User: The target is a PIN domain nuclease from an Acidobacteriota bacterium.

Target sequence: MRFLVDTSVLLWSTAEEHKLNPRAKELLSSQSSELFLSAASAWEIAIKYALGILKLHASPELYIPEVLSAMDIHALGISLVHAIDAGKLPQHHRDPFDRMLVAQANTEQMVLLTADRIFEKYRVEQVFCGK

Starting antibody Fv: VH: EVQLVQSGPELKKPGASVKVSCKASGYSITLKGMNWVRQAPGQGLEWMGWIRKSGSGPTYADDFKGRFVFSLDTSVSTAYLQISSLKAEDTAVYYCERALFGDNWGQGTLVTVSS VL: DIQVTQSPSSLSASVGDRVTITCITSTDYKVVVNWYQQKPGKVPKLLISGTDLLRPGVPSRFSGSGSGTDFTLTISSLQPEDVATYYCLQYSLSPRTFGQGTKVEIK

Co-folded model of the target and the binder:
């Protein structure tokens, strides 16, 4: 099964594993799972790191490739279709990164792994990964 | 809490094999993989390599290519270090470290190789 | 593999002294250094990650800096509980390498 990992779930998996519920850890560690990280999440991480509000063990240009390699996560680029579809989504909050993930998950037929219940307001296949 | 509990000390003769275990409690060890670190008596730390989620396989530092084998058993949340054809210079404490960028260390396993 | 040279190999200083430990790497390509403290009979403890990121719970007298091939750990005011061996660990897109260690003692 193909999963799109949101930013918080990625960050928790590297530094705060205790925040992940048992189902999330099962899906992230399963060999039958095909895991993806959006370029939107990479961009979000880079912005927050540059602002000094996100603590990482290394700068994003080292952190992100290392995590993708270690956890066998595939990078997912942003297409024009993703961008257009994200723009059509309701603005339940102002986070454009979250709307991009919804659009990409729907277009690419992926299940969103998320720690944020705001995604319950969107039509997207998802698994809640928090407690 | 994540805890890494290693198997007990081993006394071996040259030419034998040893298998050190490292059990993670609280979470699956396949999430971020496992590092292995050696410290000979009175010496510094040596990074031996790491094993990642089973699809990615192990990476070994140059000095540890050959007789050293890392493996994972996800069903029991345990990582293993196997050393074959033991030599006196393999006498050391062997640590597992769980975390891609974290600071969780096992307590260490002393392996002594002597005639 | 990337080589790491740590200096000095040992030092002795008084309580309150500023202590500086250096690591030099054989490459400047995207190198990041972690610093570890190992007290006698204990497992190593991560003090600094990402060259300069102080880990939670680590006293603010510890700091890291550096870029390119030259990296330093500084203890601004040495305390008795800082008696330990300190290791740098380099990592980049290639395998990790520890420095040889620096033993710090109180005079």
């Amino acid at each position: 099964m193909r999963f799109l990992v949101d930013t918080s779930v990625l960050l928790w998996s590297t530094a705060e594993e205790h925040k992940l519920n048992p189902r999330a850890k099962e899906l992230l560690s399963s060999q039958s799972s095909e895991l993806f990280l959006s370029a939107a999440s990479a961009w979000e991480i880079a912005i927050k790191y540059a602002l000094g509000i996100l603590k990482l063990h290394a700068s994003p240009e080292l952190y992100i490739p290392e995590v993708l390699s270690a956890m066998d996560i595939h990078a997912l680029g942003i297409s024009l279709v993703h961008a257009i579809d994200a723009g059509k989504l309701p603005q339940h909050h102002r986070d454009p990164f979250d709307r991009m993930l919804v659009a990409q998950a729907n277009t690419e037929q992926m299940v969103l792994l998320t720690a944020d219940r705001i995604f319950e307001k969107y039509r997207v296949e998802q698994v809640f990964c928090g407690k | 809490e994540v805890q890494l509990v290693q198997s007990g000390p081993e006394l071996k003769k040259p030419g034998a094999s040893v298998k050190v275990s490292c059990k993670a409690s609280g979470y699956s060890i396949t999430l971020k993989g496992m590092n292995w670190v050696r410290q000979a008596p009175g010496q510094g730390l040596e990074w031996m390599g790491w094993i990642r989620k089973s699809g990615s396989g192990p990476t070994y530092a140059d000095d540890f290519k050959g007789r050293f084998v890392f493996s994972l058993d996800t069903s029991v949340s345990t990582a293993y270090l196997q050393i074959s054809s033991l030599k006196a210079e393999d006498t050391a404490v062997y640590y597992c470290e769980r975390a891609l960028f974290g600071d969780n260390w096992g307590q260490g396993t002393l392996v002594t190789v002597s005639s | 593999d990337i080589q790491v040279t740590q200096s000095p190999s040992s030092l002795s200083a008084s309580v309150g002294d500023r202590v500086t430990i250096t690591c030099i790497t054989s490459t400047d390509y995207k190198v990041v250094v972690n610093w570890y403290q190992q007290k006698p009979g204990k497992v190593p403890k991560l003090l600094i990650s990402g060259t300069d990121l102080l880990r939670p719970g680590v006293p603010s007298r510890f700091s890291g800096s550096g870029s390119g091939t030259d990296f330093t750990l500084t203890i601004s005011s040495l305390q008795p509980e800082d008696v330990a061996t300190y290791y740098c660990l380099q990592y980049s897109l290639s395998p990790r390498t520890f420095g040889q260690g620096t033993k710090v003692e109180i005079k």

Reply: All structures and binding changes here come from computational prediction, not laboratory measurement.

User: Number each chain sequentially, with H: for heavy, L: for light and no prefix for the target. What do H:T30G and H:K53R do together?

Reply: They are predicted to be helpful, and this mutant becomes the reference. In CDR-H2, lysine hydrogen-bonded to the L28 backbone. Arginine, with its longer reach and branched tip, bonds to the backbones of S30, S33, M71 and D72 and lies against L35. In CDR-H1, H:30 only grazes the target either way. Arginine is the likelier contributor, though neither change is isolated.

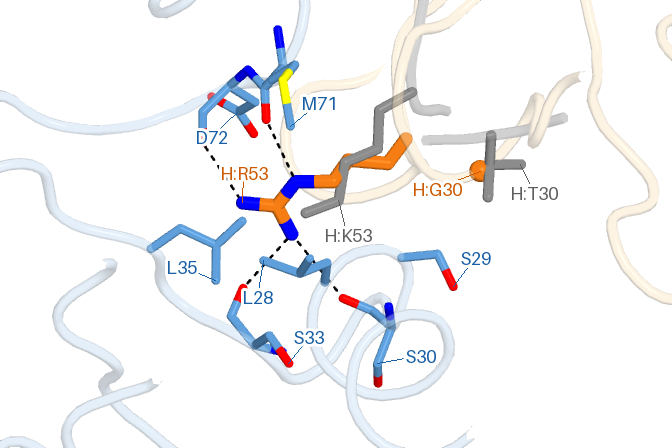
H:K53R and H:T30G near S30, S33, M71 and D72, with old side chains gray, new ones orange and target residues blue. Dashes in these pictures mark polar contacts in a single prediction; a bond that most other predictions lack is treated as absent in the text.

User: What about H:R52Y with H:R53L?

Reply: This pair is computed to be strongly unfavorable. In the reference, H:R52 of CDR-H2 forms a salt bridge with D72 and bonds to the S69 backbone. Neither replacement is charged, and leucine cannot make H:R53's side-chain hydrogen bonds. The mutant has no reliable placement, so its contacts are unknown.

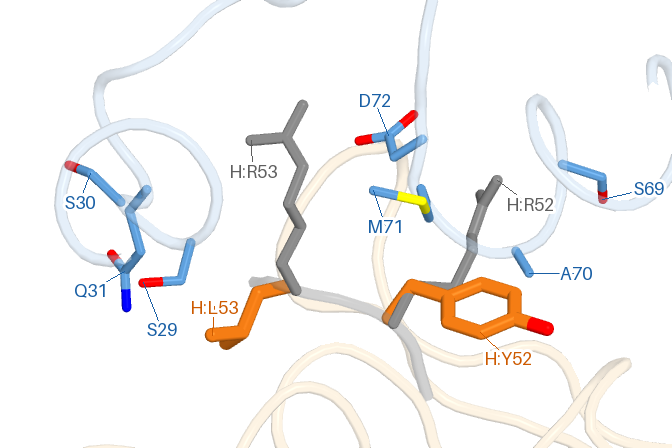
H:R52Y and H:R53L overlaid on the earlier pose, near S30, S69 and D72.

User: And H:R52Y with H:R53T?

Reply: These are predicted to be very harmful too, again without a trustworthy pose. Threonine is polar, but probably too short to span the backbone groups that arginine reaches. Both mutants share H:R52Y, so the two positions' effects cannot be separated.

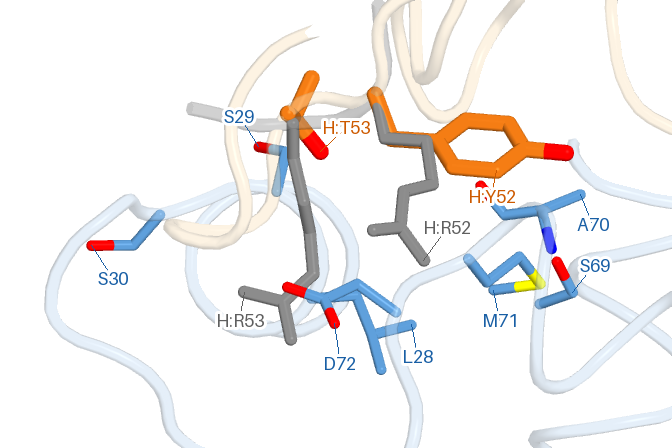
H:R52Y and H:R53T overlaid on the earlier pose, near S30, S69 and D72.

User: How do H:L100M and L:V32L fare?

Reply: They are predicted to be harmless but bring no clear gain, so the reference stays. In CDR-H3, methionine keeps leucine's contacts with T14, V67 and A70 while trading E66 for M71. In CDR-L1, leucine meets L62 as valine did. Both sites seem to accept similar hydrophobic side chains.

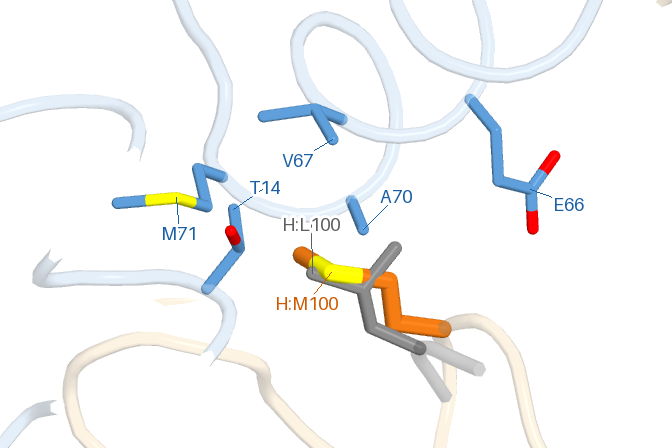
H:L100M among T14, E66, V67, A70 and M71.

User: What happens with H:G30D and H:L100I?

Reply: The combination is computed to be unfavorable. Aspartate rests against S29, which glycine only brushed, but isoleucine retains just A70 from leucine's patch, and H:R53 loses its bond to D72. Branching close to the backbone may fit this patch poorly, although the aspartate could also be responsible.

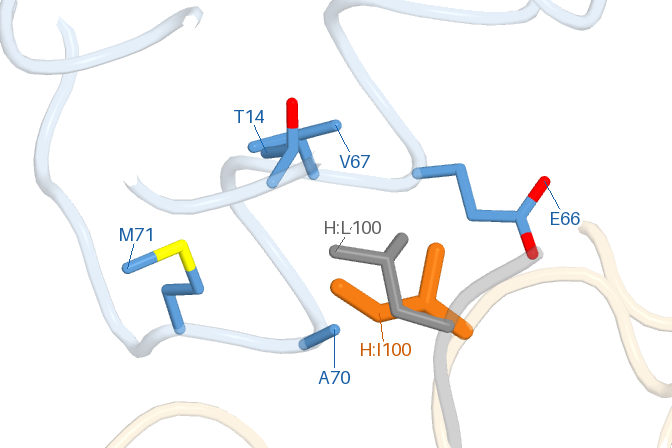
H:L100I near T14, E66, V67 and A70.

User: What does H:S28D do alone?

Reply: It is predicted to be harmful. The CDR-H1 serine hydrogen-bonded to E17 through its hydroxyl, whereas aspartate bonds only through its backbone. It also sets a negative charge beside a glutamate, which is probably repulsive.

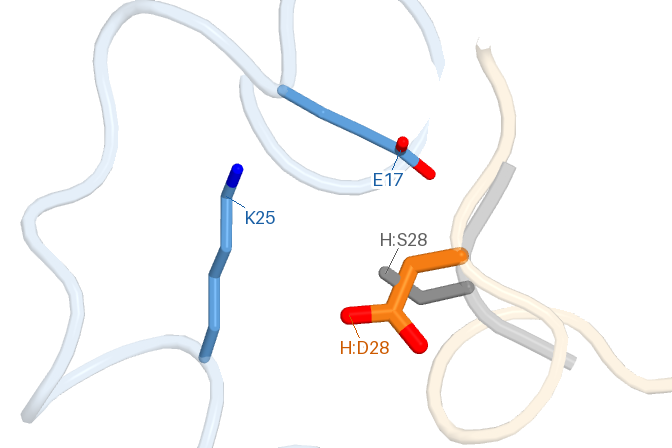
H:S28D beside E17 and K25.

User: And H:S28T?

Reply: Threonine is computed to be favorable, giving a new reference. It keeps the hydroxyl bond to E17 and adds one from its backbone, perhaps because its branching steadies the loop. H:G33 also gains a backbone-to-backbone bond with A70, while H:K32 loses its salt bridge to E17.

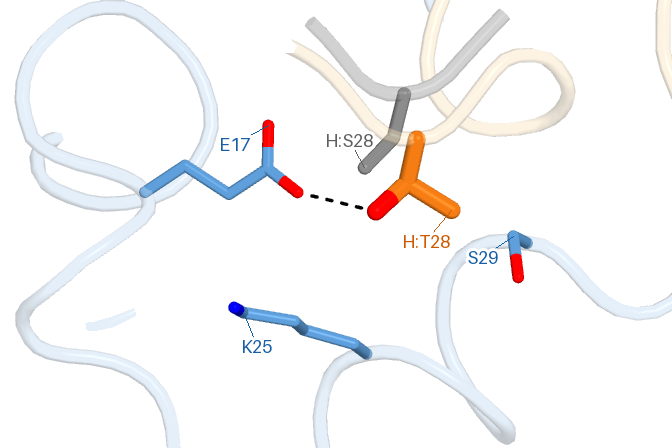
H:S28T near E17, K25 and S29.

User: What is the effect of H:L31F?

Reply: This CDR-H1 change is predicted to be harmful. Phenylalanine keeps leucine's contacts with E17, L28 and S29 and extends to S13, L20 and K25. The wider contact does not explain the outcome, though a rigid ring may be awkward here.

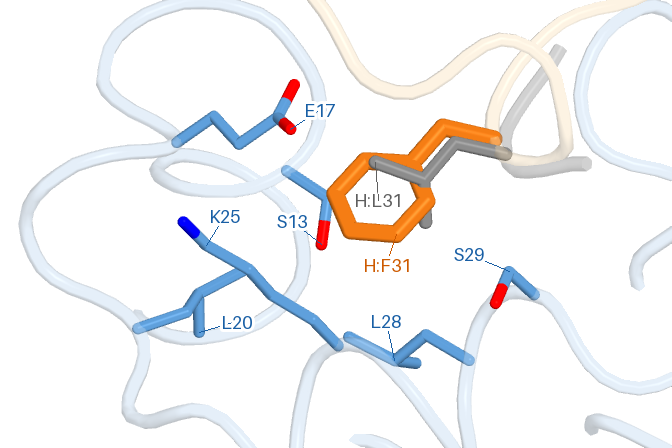
H:L31F among S13, E17, L20, K25, L28 and S29.

User: How about H:R52V with H:F101Y?

Reply: Together they are computed to be highly unfavorable. Valine touches A70, M71 and D72 but cannot supply arginine's salt bridge or its bond to S69, and neighboring H:R53 lets go of S30, S33 and L35. In CDR-H3, tyrosine keeps H57 but loses phenylalanine's contacts with Y63 and E66. Either change could contribute.

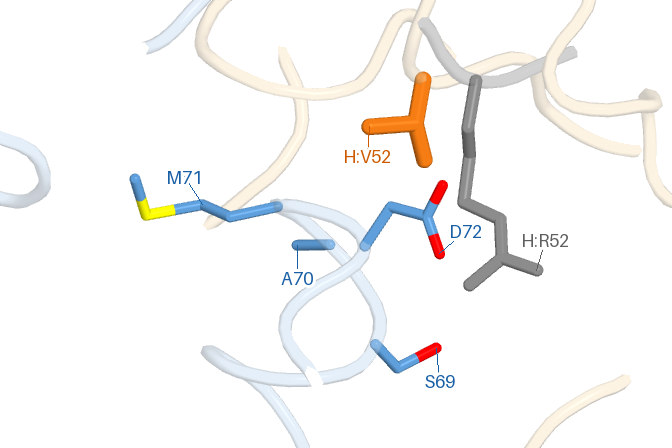
H:R52V near S69, A70, M71 and D72.

User: What comes of H:G30N and H:W50E?

Reply: The pair is predicted to be harmful. The broad CDR-H2 tryptophan lay against S69 and A70, whereas glutamate finds no stable partner and adds negative charge facing an acidic region. Asparagine merely skims S29, and H:K32 shifts from T14 to S13 and E17. Losing the ring is a plausible cause.

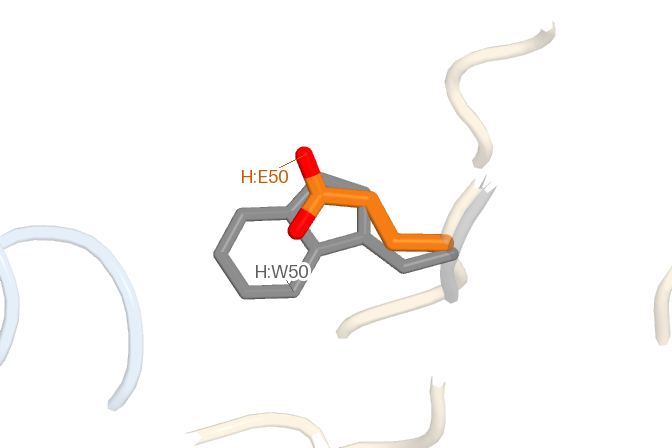
H:W50E, with the old binder overlaid on the new pose and no target residue close enough to draw.

User: And H:T28D with H:F101L?

Reply: This mutant is computed to be strongly unfavorable, with a pose too uncertain to read. It removes the hydroxyl that bonded to E17 and the ring that met H57, Y63 and E66. Aspartate at H:28 was already unfavorable alone, but leucine may add to the cost.

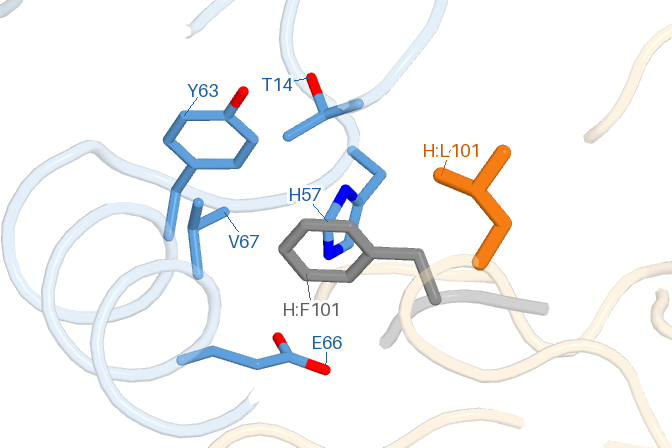
H:F101L near H57, Y63 and E66.

User: What if H:F101L comes with H:L100F?

Reply: That swap is computed to be roughly neutral and is not carried forward. H:L101 touches only H57, but H:F100 keeps the old leucine contacts and also reaches H57 and Y63. The ring's new position may make up for its loss next door.

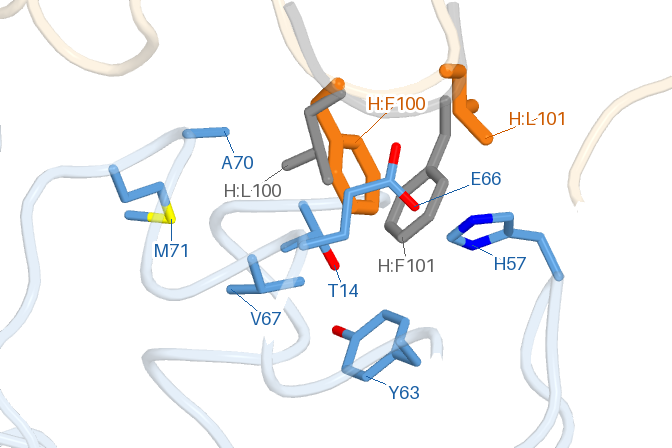
H:L100F and H:F101L among T14, H57, Y63, E66, V67 and A70.

User: How do L:G50R and L:L53R compare?

Reply: These CDR-L2 changes are predicted to be harmless, leaving the reference in place. Where glycine grazed L62, L:R50 meets A58 and forms a salt bridge with E66. L:R53 trades leucine's A58 contact for a bond to the H57 backbone, and H:R53 loses its S30 bond. The cost of stripping water from charged groups may offset the gains.

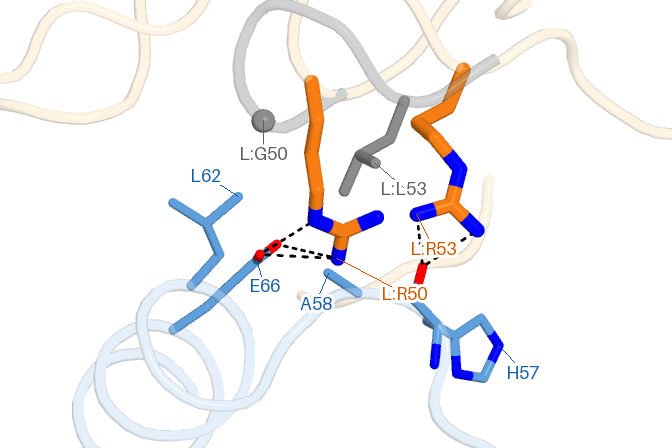
L:G50R and L:L53R near H57, A58, L62 and E66.

User: What about H:R53N and L:V32M?

Reply: They are predicted to be very harmful. The shorter asparagine bonds to Q31 and the S29 backbone, abandoning arginine's bonds to L28, S30, S33 and D72. H:R52's salt bridge and H:G33's bond to A70 go too. Methionine keeps L62 and adds A58, so I suspect the arginine loss matters more.

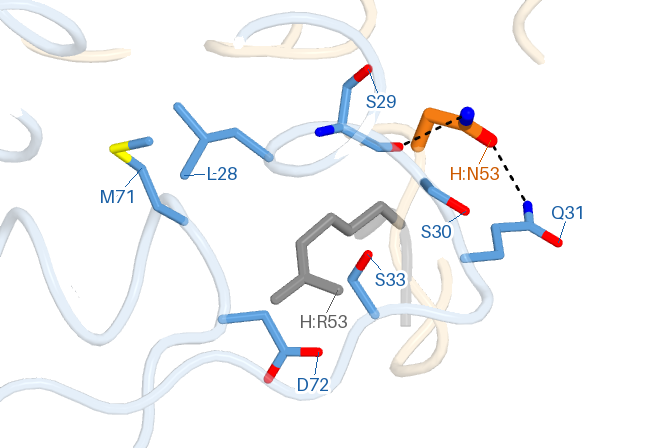
H:R53N near L28, S29, S30, Q31, S33 and D72.

User: What do H:G33A and L:V32A do?

Reply: The prediction is that they are helpful, and the mutant becomes the reference. In CDR-H1, alanine preserves glycine's backbone bond to A70 and adds a methyl against that residue, possibly filling a small gap. L:A32 still reaches L62, while L:S49 and L:R55 pick up H57. Neither alanine can be credited alone.

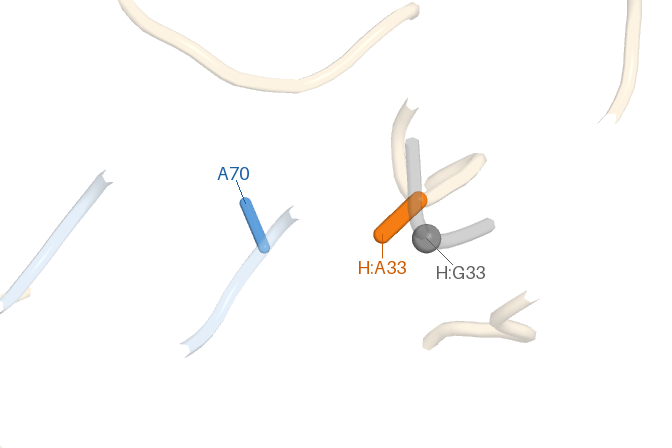
H:G33A beside A70.

User: And H:L31I with H:K32V?

Reply: This CDR-H1 pair is computed to be favorable and is kept. Isoleucine holds E17 and L28, exchanging S13 and M71 for K25 and S29. Valine gives up lysine's contact and hydrogen bond with T14 and sits against M71. Compact hydrophobic side chains may suit the L28 and M71 surface together.

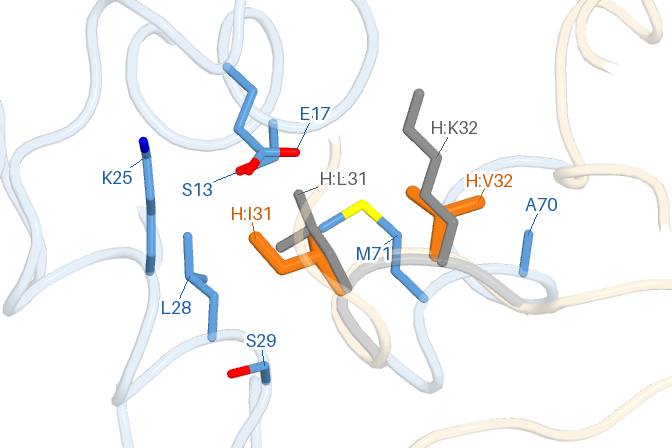
H:L31I and H:K32V near E17, K25, L28, S29 and M71.

User: Which design is best overall?

Reply: That last mutant, which is predicted to bind far better than the start, with a confident interface. It carries H:S28T, H:T30G, H:L31I, H:K32V, H:G33A, H:K53R and L:V32A.

Final sequences: VH: EVQLVQSGPELKKPGASVKVSCKASGYTIGIVAMNWVRQAPGQGLEWMGWIRRSGSGPTYADDFKGRFVFSLDTSVSTAYLQISSLKAEDTAVYYCERALFGDNWGQGTLVTVSS VL: DIQVTQSPSSLSASVGDRVTITCITSTDYKVAVNWYQQKPGKVPKLLISGTDLLRPGVPSRFSGSGSGTDFTLTISSLQPEDVATYYCLQYSLSPRTFGQGTKVEIK

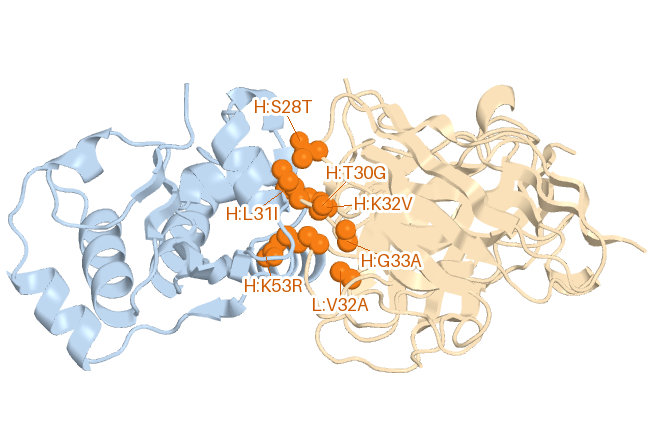
The final complex, with the target pale blue, the binder pale orange and changed side chains as orange spheres.

User: What does this target want from a binder?

Reply: The predictions favor arginines at H:52 and H:53, one pairing with D72 and the other bonding to backbone around S33 and D72. They favor threonine at H:28 for E17, compact hydrophobic residues at H:31 to H:33 against L28, M71 and A70, and tryptophan at H:50 over S69 and A70. H:100 and H:101 suit leucine and phenylalanine in either order, covering T14, V67, A70 and H57, while alanine at L:32 suffices for L62.

They argue against aspartate at H:28 and phenylalanine at H:31. Less certainly, since these came in pairs, they disfavor glutamate at H:50, isoleucine at H:100, and aspartate or asparagine at H:30. Above all, keep the CDR-H2 arginines: every mutant replacing either is predicted to bind far worse.